The target is the bacterial co-chaperonin GroES: MKFRPLHDRVVVRRIESEEKTKGGIIIPDTAKEKPQEGEVVAVGPGARDEQGRVNALDVKAGDRVLFGKWSGTEVKIDGQDLLIMKESDIMGVVAL

The starting binder is a nanobody: QVQLVESGGGLVQAGGSLRLSCAASGFTVSSQSTHWYRQAPGKEREWVAAISPNGGGTHYADSVKGRFTISRDNAKNTVYLQMNSLKPEDTAVYYCNVLLTINNVLLGDYWGQGTQVTVSA

This is the structural model for those sequences.
């Protein structure tokens, strides 16, 4: 299935960094609103302002990003679990 | 026409090294993010490493950081996973993956057939 995000929407693949599993010692998660990490898959062309100008997004495909745990809408595309969110849902790009 | 083929797996003793290859056809690896995943018997597939398009860098799961290195050879259209200091816990089938995106259009999710890595104690 082909998919192209519109406006300021961003397609993100969630990347699990280190989900401590079950069966071991469980460390309390004191940051239940801890940001999630993902990779930008595709970006829309940008939102239009009141003058009709298209303002391009500040993220691009391949960028590694942080976002809130409850940000975005979960979708399944070709069996892959992805997120669609607005640029404003993204806290920032992870620098290397 | 888009195809990913993994190779380089095998049996190795703990502490050893292997280099996996992911040869791509039907697209240019430098324009895509390429990911490595692995799946141990009876477990869910887990993310291992990624290399972003030109200049975007490399990323690793905490469990492999400092031991594994992902790299790309654009002339051979191939992505590598150099695995050092291997542990029995690294035993799994390793898959390479691309969510193919051209001009911000997601075109498809492509996986290789996988290559078995077995690390003996």
């Amino acid at each position: 299935m082909k998919f192209r995000p519109l406006h300021d929407r961003v397609v993100v693949r969630r990347i699990e960094s280190e989900e401590k599993t079950k069966g071991g010692i469980i460390i309390p998660d004191t940051a239940k609103e801890k940001p999630q990490e993902g990779e930008v898959v595709a970006v829309g062309p940008g939102a239009r302002d009141e003058q009709g100008r298209v303002n391009a997004l500040d993220v691009k495909a391949g960028d590694r990003v942080l976002f809130g745990k409850w940000s975005g809408t979960e979708v399944k595309i070709d069996g892959q679990d992805l997120l669609i969110m607005k640029e404003s849902d993204i806290m920032g790009v992870v620098a290397l | 026409q888009v195809q990913l083929v993994e190779s380089g797996g095998g049996l190795v003793q703990a502490g050893g090294s292997l280099r996996l290859s992911c040869a791509a056809s039907g697209f240019t690896v430098s324009s895509q993010s390429t990911h490595w995943y692995r799946q141990a018997p009876g477990k869910e597939r887990e993310w291992v490493a990624a290399i972003s398009p030109n200049g975007g860098g490399t990323h690793y799961a905490d469990s492999v950081k400092g031991r594994f290195t992902i790299s790309r050879d654009n002339a051979k259209n191939t992505v590598y996973l150099q695995m050092n200091s291997l542990k029995p816990e690294d035993t799994a089938v390793y898959y390479c993956n691309v969510l193919l995106t051209i001009n911000n259009v997601l075109l498809g999710d492509y996986w290789g057939q996988g290559t078995q890595v077995t690390v003996s104690a």

All structures and binding effects here come from calculation rather than experiment. Numbering is sequential along each chain, with no antibody scheme applied.

The nanobody's His35, Tyr37 and Asn97 hydrogen-bond to target Arg13, and its Ser33 and His35 to target Glu39. CDR2 lies against target Gly62 and Arg64. CDR3 covers target Val41, Val43 and Ile77 and runs alongside the N-terminus, where binder Leu106 pairs backbones with target Phe3. Every mutation is made in the nanobody and judged against the reference, the best design so far.

How does Leu106Ile, in CDR3, look for binding?

Prediction: Promising; binding improves. Leucine packs against target Ile77. Isoleucine keeps this and the backbone bond to Phe3, while also packing against Phe3, Val11 and Val41. Its branched shape probably fits this hydrophobic patch better, although binder Thr101 loses its bond to the Val41 backbone. This variant becomes the reference.

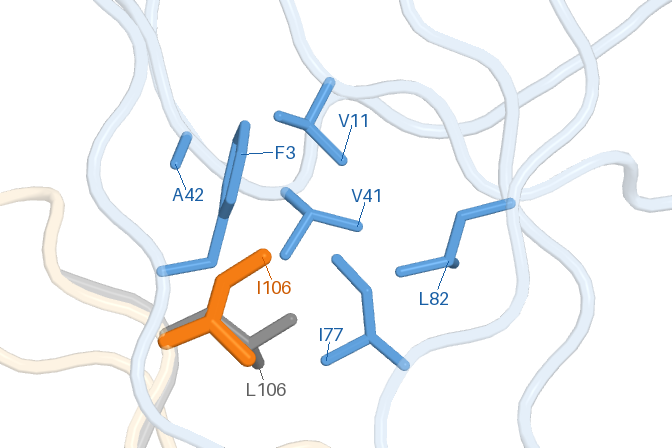
Leu106Ile near target Phe3, Val11, Val41 and Ile77, with the old side chain gray, the new one orange and target residues blue. Only one of the repeated predictions is pictured each time, with dashes for its possible hydrogen bonds; only those that persist from model to model count as bonds in the text.

Characterise the effect of Asn54Arg, in CDR2, on binding.

Prediction: Neutral; binding is essentially unaltered. Asparagine has no lasting target contact. Arginine hydrogen-bonds to the backbone of target Ala61, apparently too little to matter, and the reference stands.

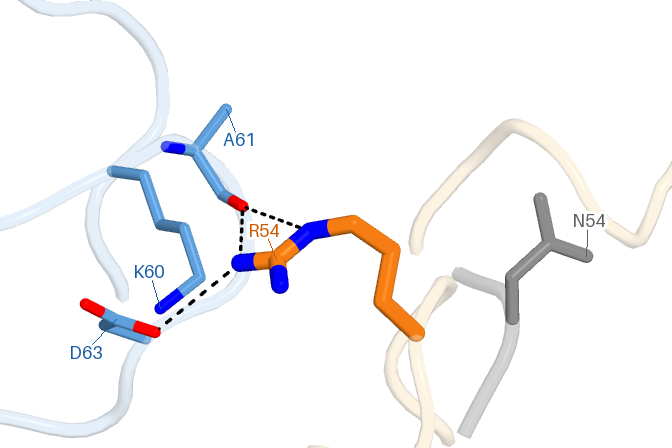
Asn54Arg near target Lys60, Ala61 and Asp63.

Do Pro53Asn and Asn54Arg in CDR2, with Leu99Met and Asp109Asn in CDR3, confer improved recognition?

Prediction: Yes, recognition improves. Position 53 loosens its contact with target Gly62, while Arg54 now lies along Lys60, Ala61 and Gly62 and forms a salt bridge with Asp63, despite Lys60's like charge. Met99 adds target Gln80 to leucine's contacts with Val41 and Leu82. Position 109 trades a bond to target Gln80 for one to the Asp78 backbone, where a neutral amide may be more welcome than an acid. No single mutation can be credited, and all four enter the reference.

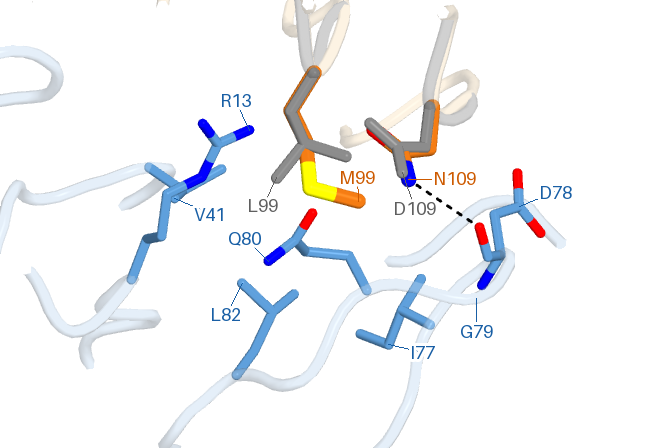
Leu99Met and Asp109Asn near target Val41, Asp78, Gln80 and Leu82.

How does the combination of Arg54Tyr, Gly57Val and Ile106Leu look for binding?

Prediction: Poor; binding deteriorates. Tyrosine gives up arginine's contacts, including the salt bridge to target Asp63, and leucine no longer packs against target Phe3, Val11 or Ala42. Valine's firmer contact with target Leu96 does not appear to compensate. The reference is kept.

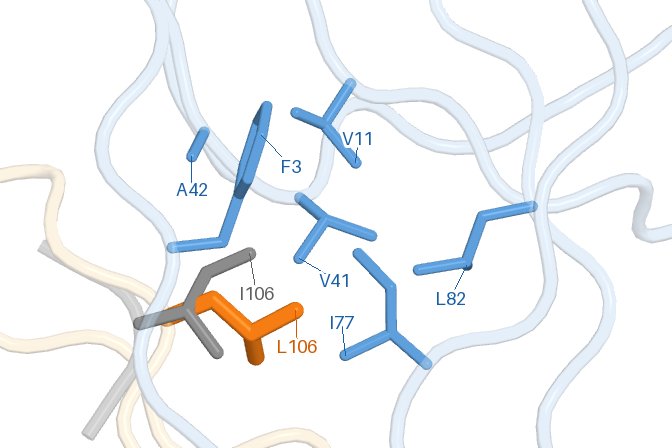
Ile106Leu near target Phe3, Val11, Val41 and Ala42.

Characterise the effect of Gly57Ala, in CDR2, on binding.

Prediction: Neutral; binding stays about the same. Glycine only grazes target Leu96 and alanine makes no stable contact, so little seems to be at stake. Gly57 stays.

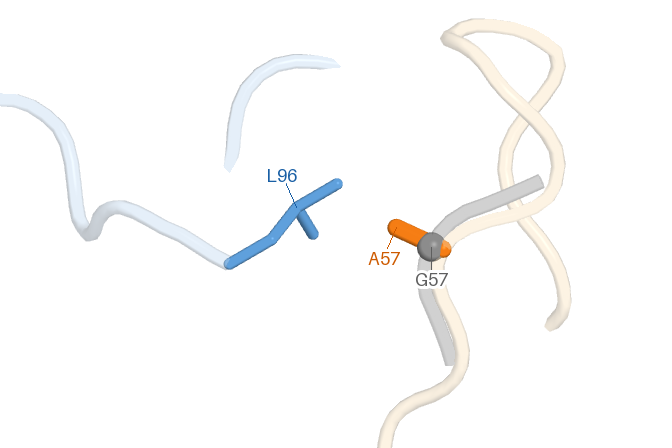
Gly57Ala near target Leu96.

Do Arg54Lys, Gly57Ser, Gly108Ala and Asn109Ser confer improved recognition?

Prediction: No, recognition worsens sharply, and no reliable bound arrangement emerges. In the reference, Arg54 pairs with target Asp63 and Asn109 bonds to the Asp78 backbone, while the glycines brush target Leu96 and Asp78. Losing those polar contacts or stiffening the loops could be responsible. None of these mutations is kept.

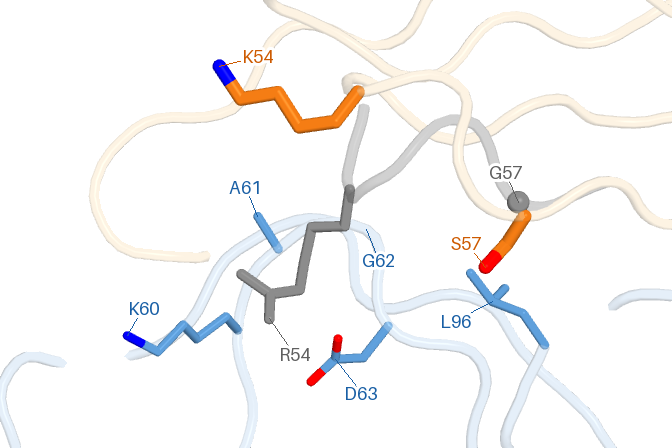
Arg54Lys and Gly57Ser, laid onto the reference pose, near target Lys60, Asp63 and Leu96.

How does Thr101Val, in CDR3, look for binding?

Prediction: Unremarkable, with binding about unchanged. Threonine just reaches target Val41 and Ala42. Valine packs against Val41, but binder Met99 loses that same contact and Ile106 loses Ala42, so the effects may cancel. Thr101 stays.

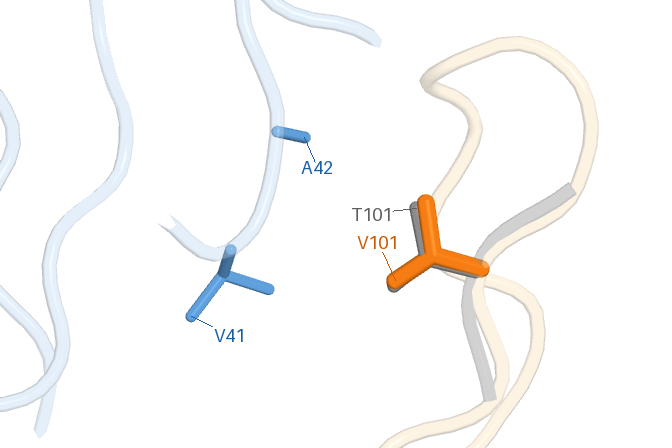
Thr101Val near target Val41 and Ala42.

Characterise the joint effect of Val105Gly, Leu107Glu and Gly108Asn, all in CDR3.

Prediction: Very unfavourable; binding suffers greatly, and the complex cannot be modelled with confidence. Val105 and Leu107 normally rest against target Arg4 and Lys2, and Gly108 skims Asp78. Replacing them may unsettle the segment that holds binder Ile106 in place. The reference stands.

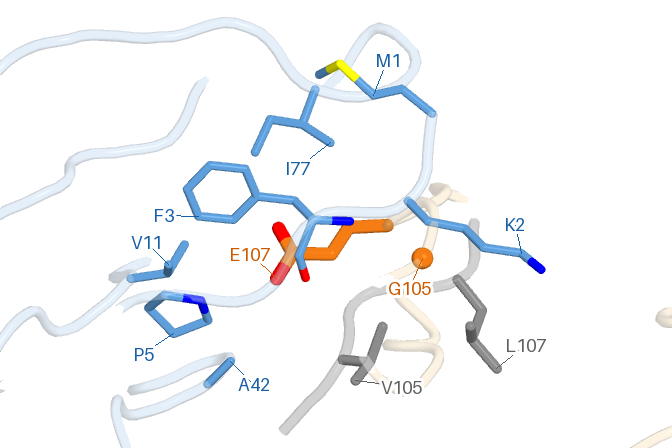
Val105Gly and Leu107Glu, laid onto the reference pose, near target Met1, Lys2 and Phe3.

Does Asn97Tyr, at the base of CDR3, confer improved recognition?

Prediction: No, recognition is far worse. Asparagine hydrogen-bonds to target Arg13, whereas tyrosine packs against Gln80 instead. Binder His35 also loses its bond to Arg13, and Trp47 its contact with target Ile15. The ring probably crowds a closely fitted polar site, and Asn97 stays.

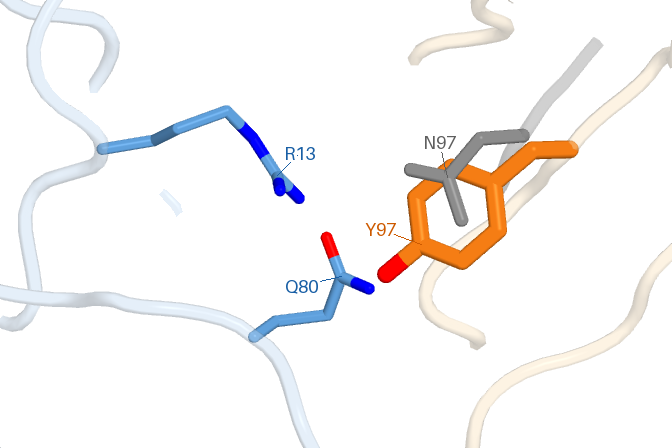
Asn97Tyr near target Arg13 and Gln80.

How does the combination of Ser52Asp, Arg54Pro and Ile106Leu look for binding?

Prediction: Very poor; binding deteriorates markedly. Serine's bond to the target Gly62 backbone gives way to an aspartate near the like-charged Glu39. Proline loses arginine's contacts, and leucine leaves target Val11, Ala42 and Ile77. Each could contribute, and none is carried forward.

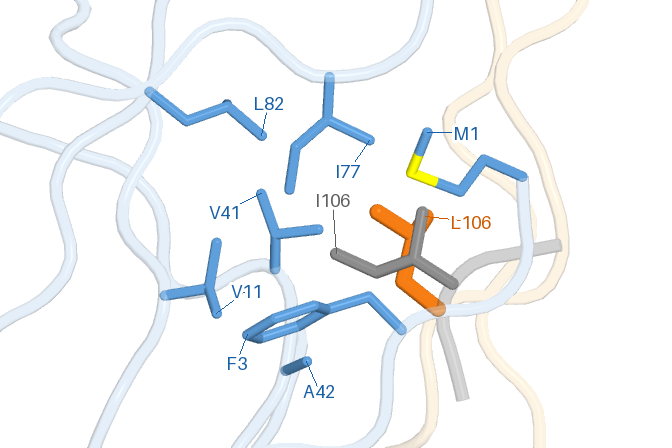
Ile106Leu near target Phe3, Val11, Val41 and Ile77.

Characterise the effect of Asn104Glu, in CDR3, on binding.

Prediction: Unfavourable; binding suffers. Both residues pack against target Val43 and hydrogen-bond to its backbone, so the contacts do not explain the loss. Partly burying a charge may be costly. Asn104 stays.

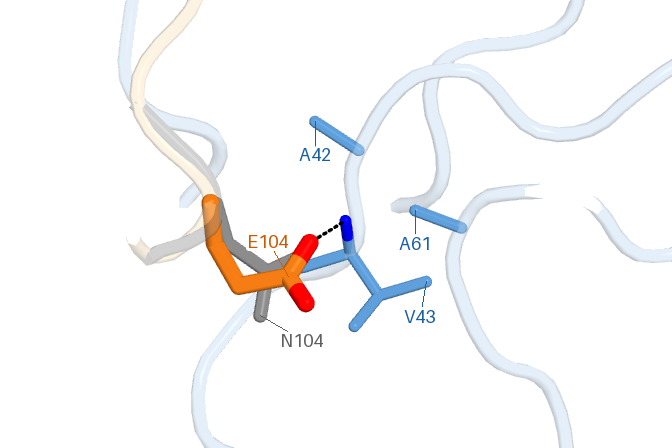
Asn104Glu near target Ala42 and Val43.

Does Asn109Gln, in CDR3, confer improved recognition?

Prediction: No, recognition worsens. Glutamine keeps asparagine's contacts with target Asp78, adds a bond through its own backbone and also reaches Gln80. The contacts offer no clear reason for the decline, and Asn109 stays.

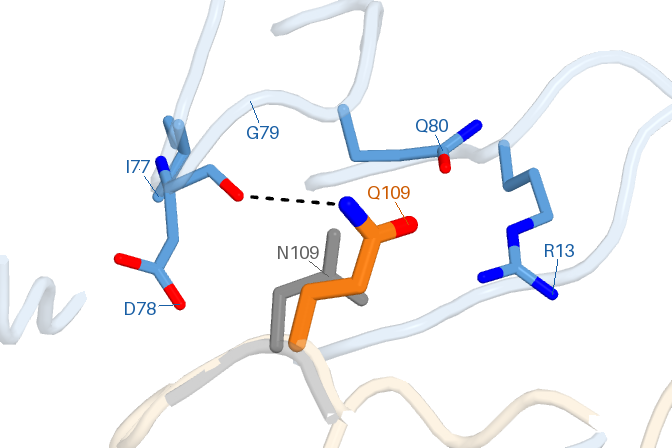
Asn109Gln near target Asp78 and Gln80.

How does His35Gln in CDR1, with Asn104Trp and Ile106Trp in CDR3, look for binding?

Prediction: Very poor; binding deteriorates greatly, with no dependable placement on the target. The mutations remove the histidine linking target Arg13 and Glu39, and put large rings where smaller residues fit against target Val43 and the Phe3 patch. Lost bonds and crowding are both plausible causes. The reference stands.

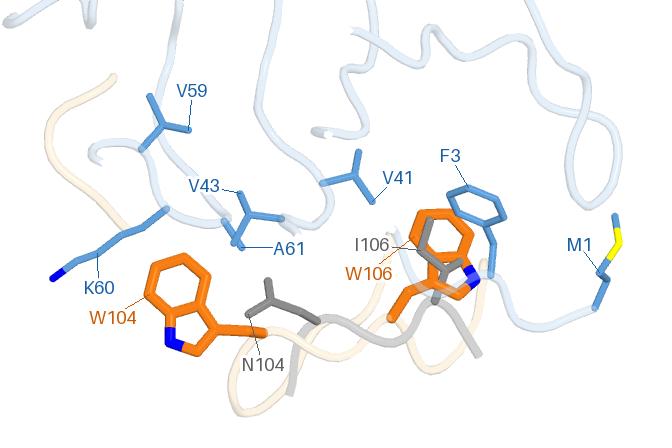
Asn104Trp and Ile106Trp near target Phe3, Val41 and Val43.

Characterise the joint effect of Ser52Asn and His59Gln in CDR2 and Val105Asp in CDR3.

Prediction: Favourable; binding improves. Asn52 keeps serine's bond to the target Gly62 backbone and adds packing there. Gln59 loses histidine's bond to target Arg64 but still lies against it, and exchanges Ile15 for Leu96. Where valine only packed against target Arg4, Asp105 forms a salt bridge and also touches Met1. Binder Ile106 gains a backbone bond to target Lys2 but leaves Ile77, and Leu107 shifts to Met1. Charge pairing is a plausible contributor, though it is not tested alone. All three enter the reference.

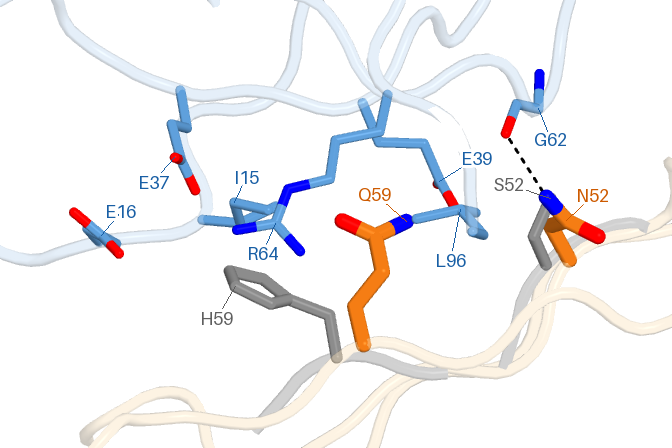
Ser52Asn and His59Gln near target Ile15, Gly62, Arg64 and Leu96.

Does Asn97Arg confer improved recognition?

Prediction: No, recognition is much worse, and no trustworthy complex is obtained. A long, positive side chain replaces a hydrogen-bond partner of target Arg13. As with tyrosine, bulk is a likely problem, perhaps compounded here by charge repulsion. Asn97 stays.

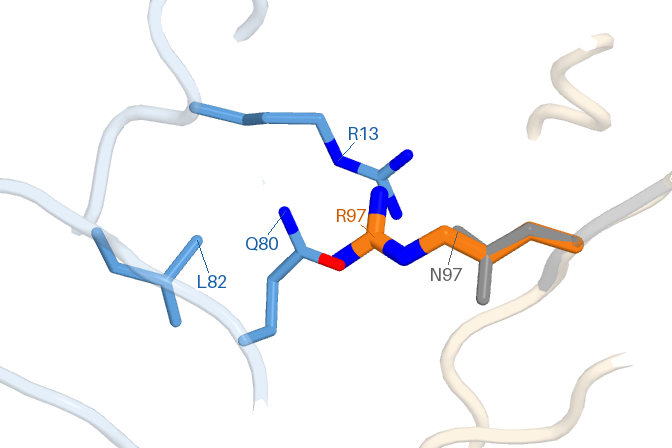
Asn97Arg, laid onto the reference pose, near target Arg13, Gln80 and Leu82.

How does the combination of Arg54Asn, Asn104Phe and Leu107Arg look for binding?

Prediction: Very poor; binding deteriorates steeply. Asn54 hydrogen-bonds to target Ala61 and Asp63 but cannot form the salt bridge. Phe104 spreads over target Val43, Gly44 and Pro45 and loses the bond to the Val43 backbone. Arg107 leaves target Met1 and scarcely meets Lys2, while binder Ile106 loses its bond to Lys2. These losses may add up, and the reference is kept.

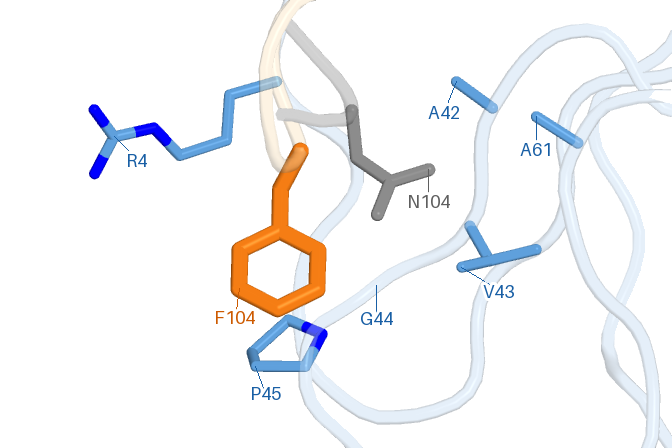
Asn104Phe near target Val43, Gly44 and Pro45.

Characterise the joint effect of Thr58Arg, Asn97Thr, Asn104Ser and Ile106Gln.

Prediction: Very unfavourable; binding suffers heavily, leaving the binder's position uncertain. Thr58 has only a glancing contact with target Leu96, but the two asparagines bond to target Arg13 and Val43, and Ile106 fills the hydrophobic patch. Shortening those polar partners and making position 106 polar may weaken several anchors at once. None is adopted.

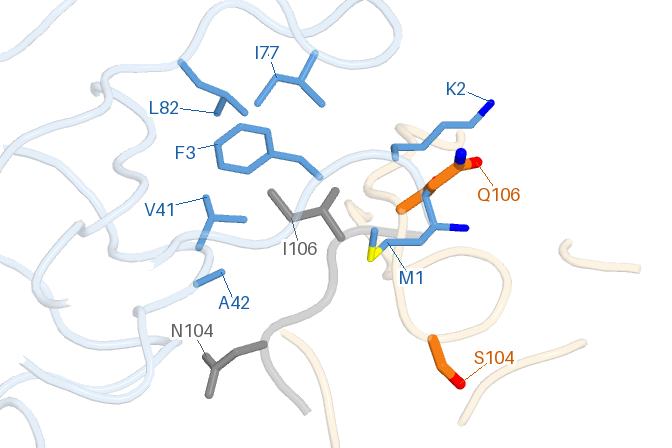
Asn104Ser and Ile106Gln, laid onto the reference pose, near target Phe3, Val41 and Ala42.

The best design overall carries Ser52Asn, Pro53Asn, Asn54Arg, His59Gln, Leu99Met, Val105Asp, Leu106Ile and Asp109Asn. Its interface is modelled with confidence, and it is predicted to bind far better than the start.

Its sequence is: QVQLVESGGGLVQAGGSLRLSCAASGFTVSSQSTHWYRQAPGKEREWVAAINNRGGGTQYADSVKGRFTISRDNAKNTVYLQMNSLKPEDTAVYYCNVMLTINNDILGNYWGQGTQVTVSA

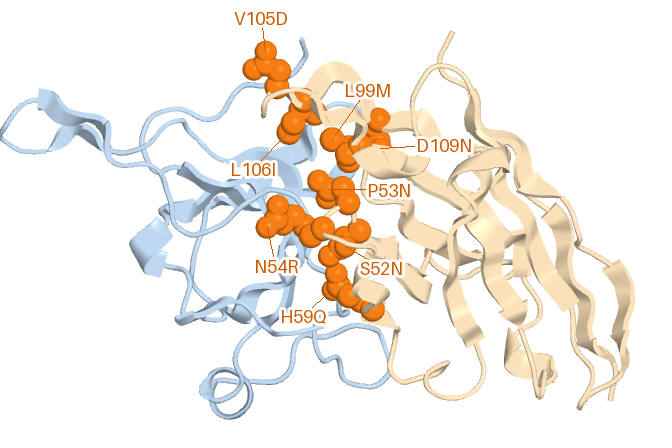
The final complex, with the target pale blue, the binder pale orange and side chains that differ from the start as orange spheres.

Against GroES, the predictions favour a compact polar cluster around target Arg13 and Glu39, supplied by binder Ser33, His35, Tyr37 and Asn97. They also favour isoleucine over leucine at binder position 106, covering target Phe3, Val11, Val41 and Ala42 while its backbone pairs with the N-terminus. At binder positions 104 and 109, asparagine suits the backbones of target Val43 and Asp78 better than the longer residues tried there alone.

With support only from combined mutations, the predictions also favour binder Asp105 opposite target Arg4, Arg54 opposite Asp63, Asn52 against Gly62, and Met99 over Val41 and Leu82. Small changes at binder positions 57 and 101 matter little. They argue against bulky or positive residues at binder position 97 and, less certainly, against an acid at 52 or large rings at 104 and 106. Extra contacts alone do not guarantee better predicted binding.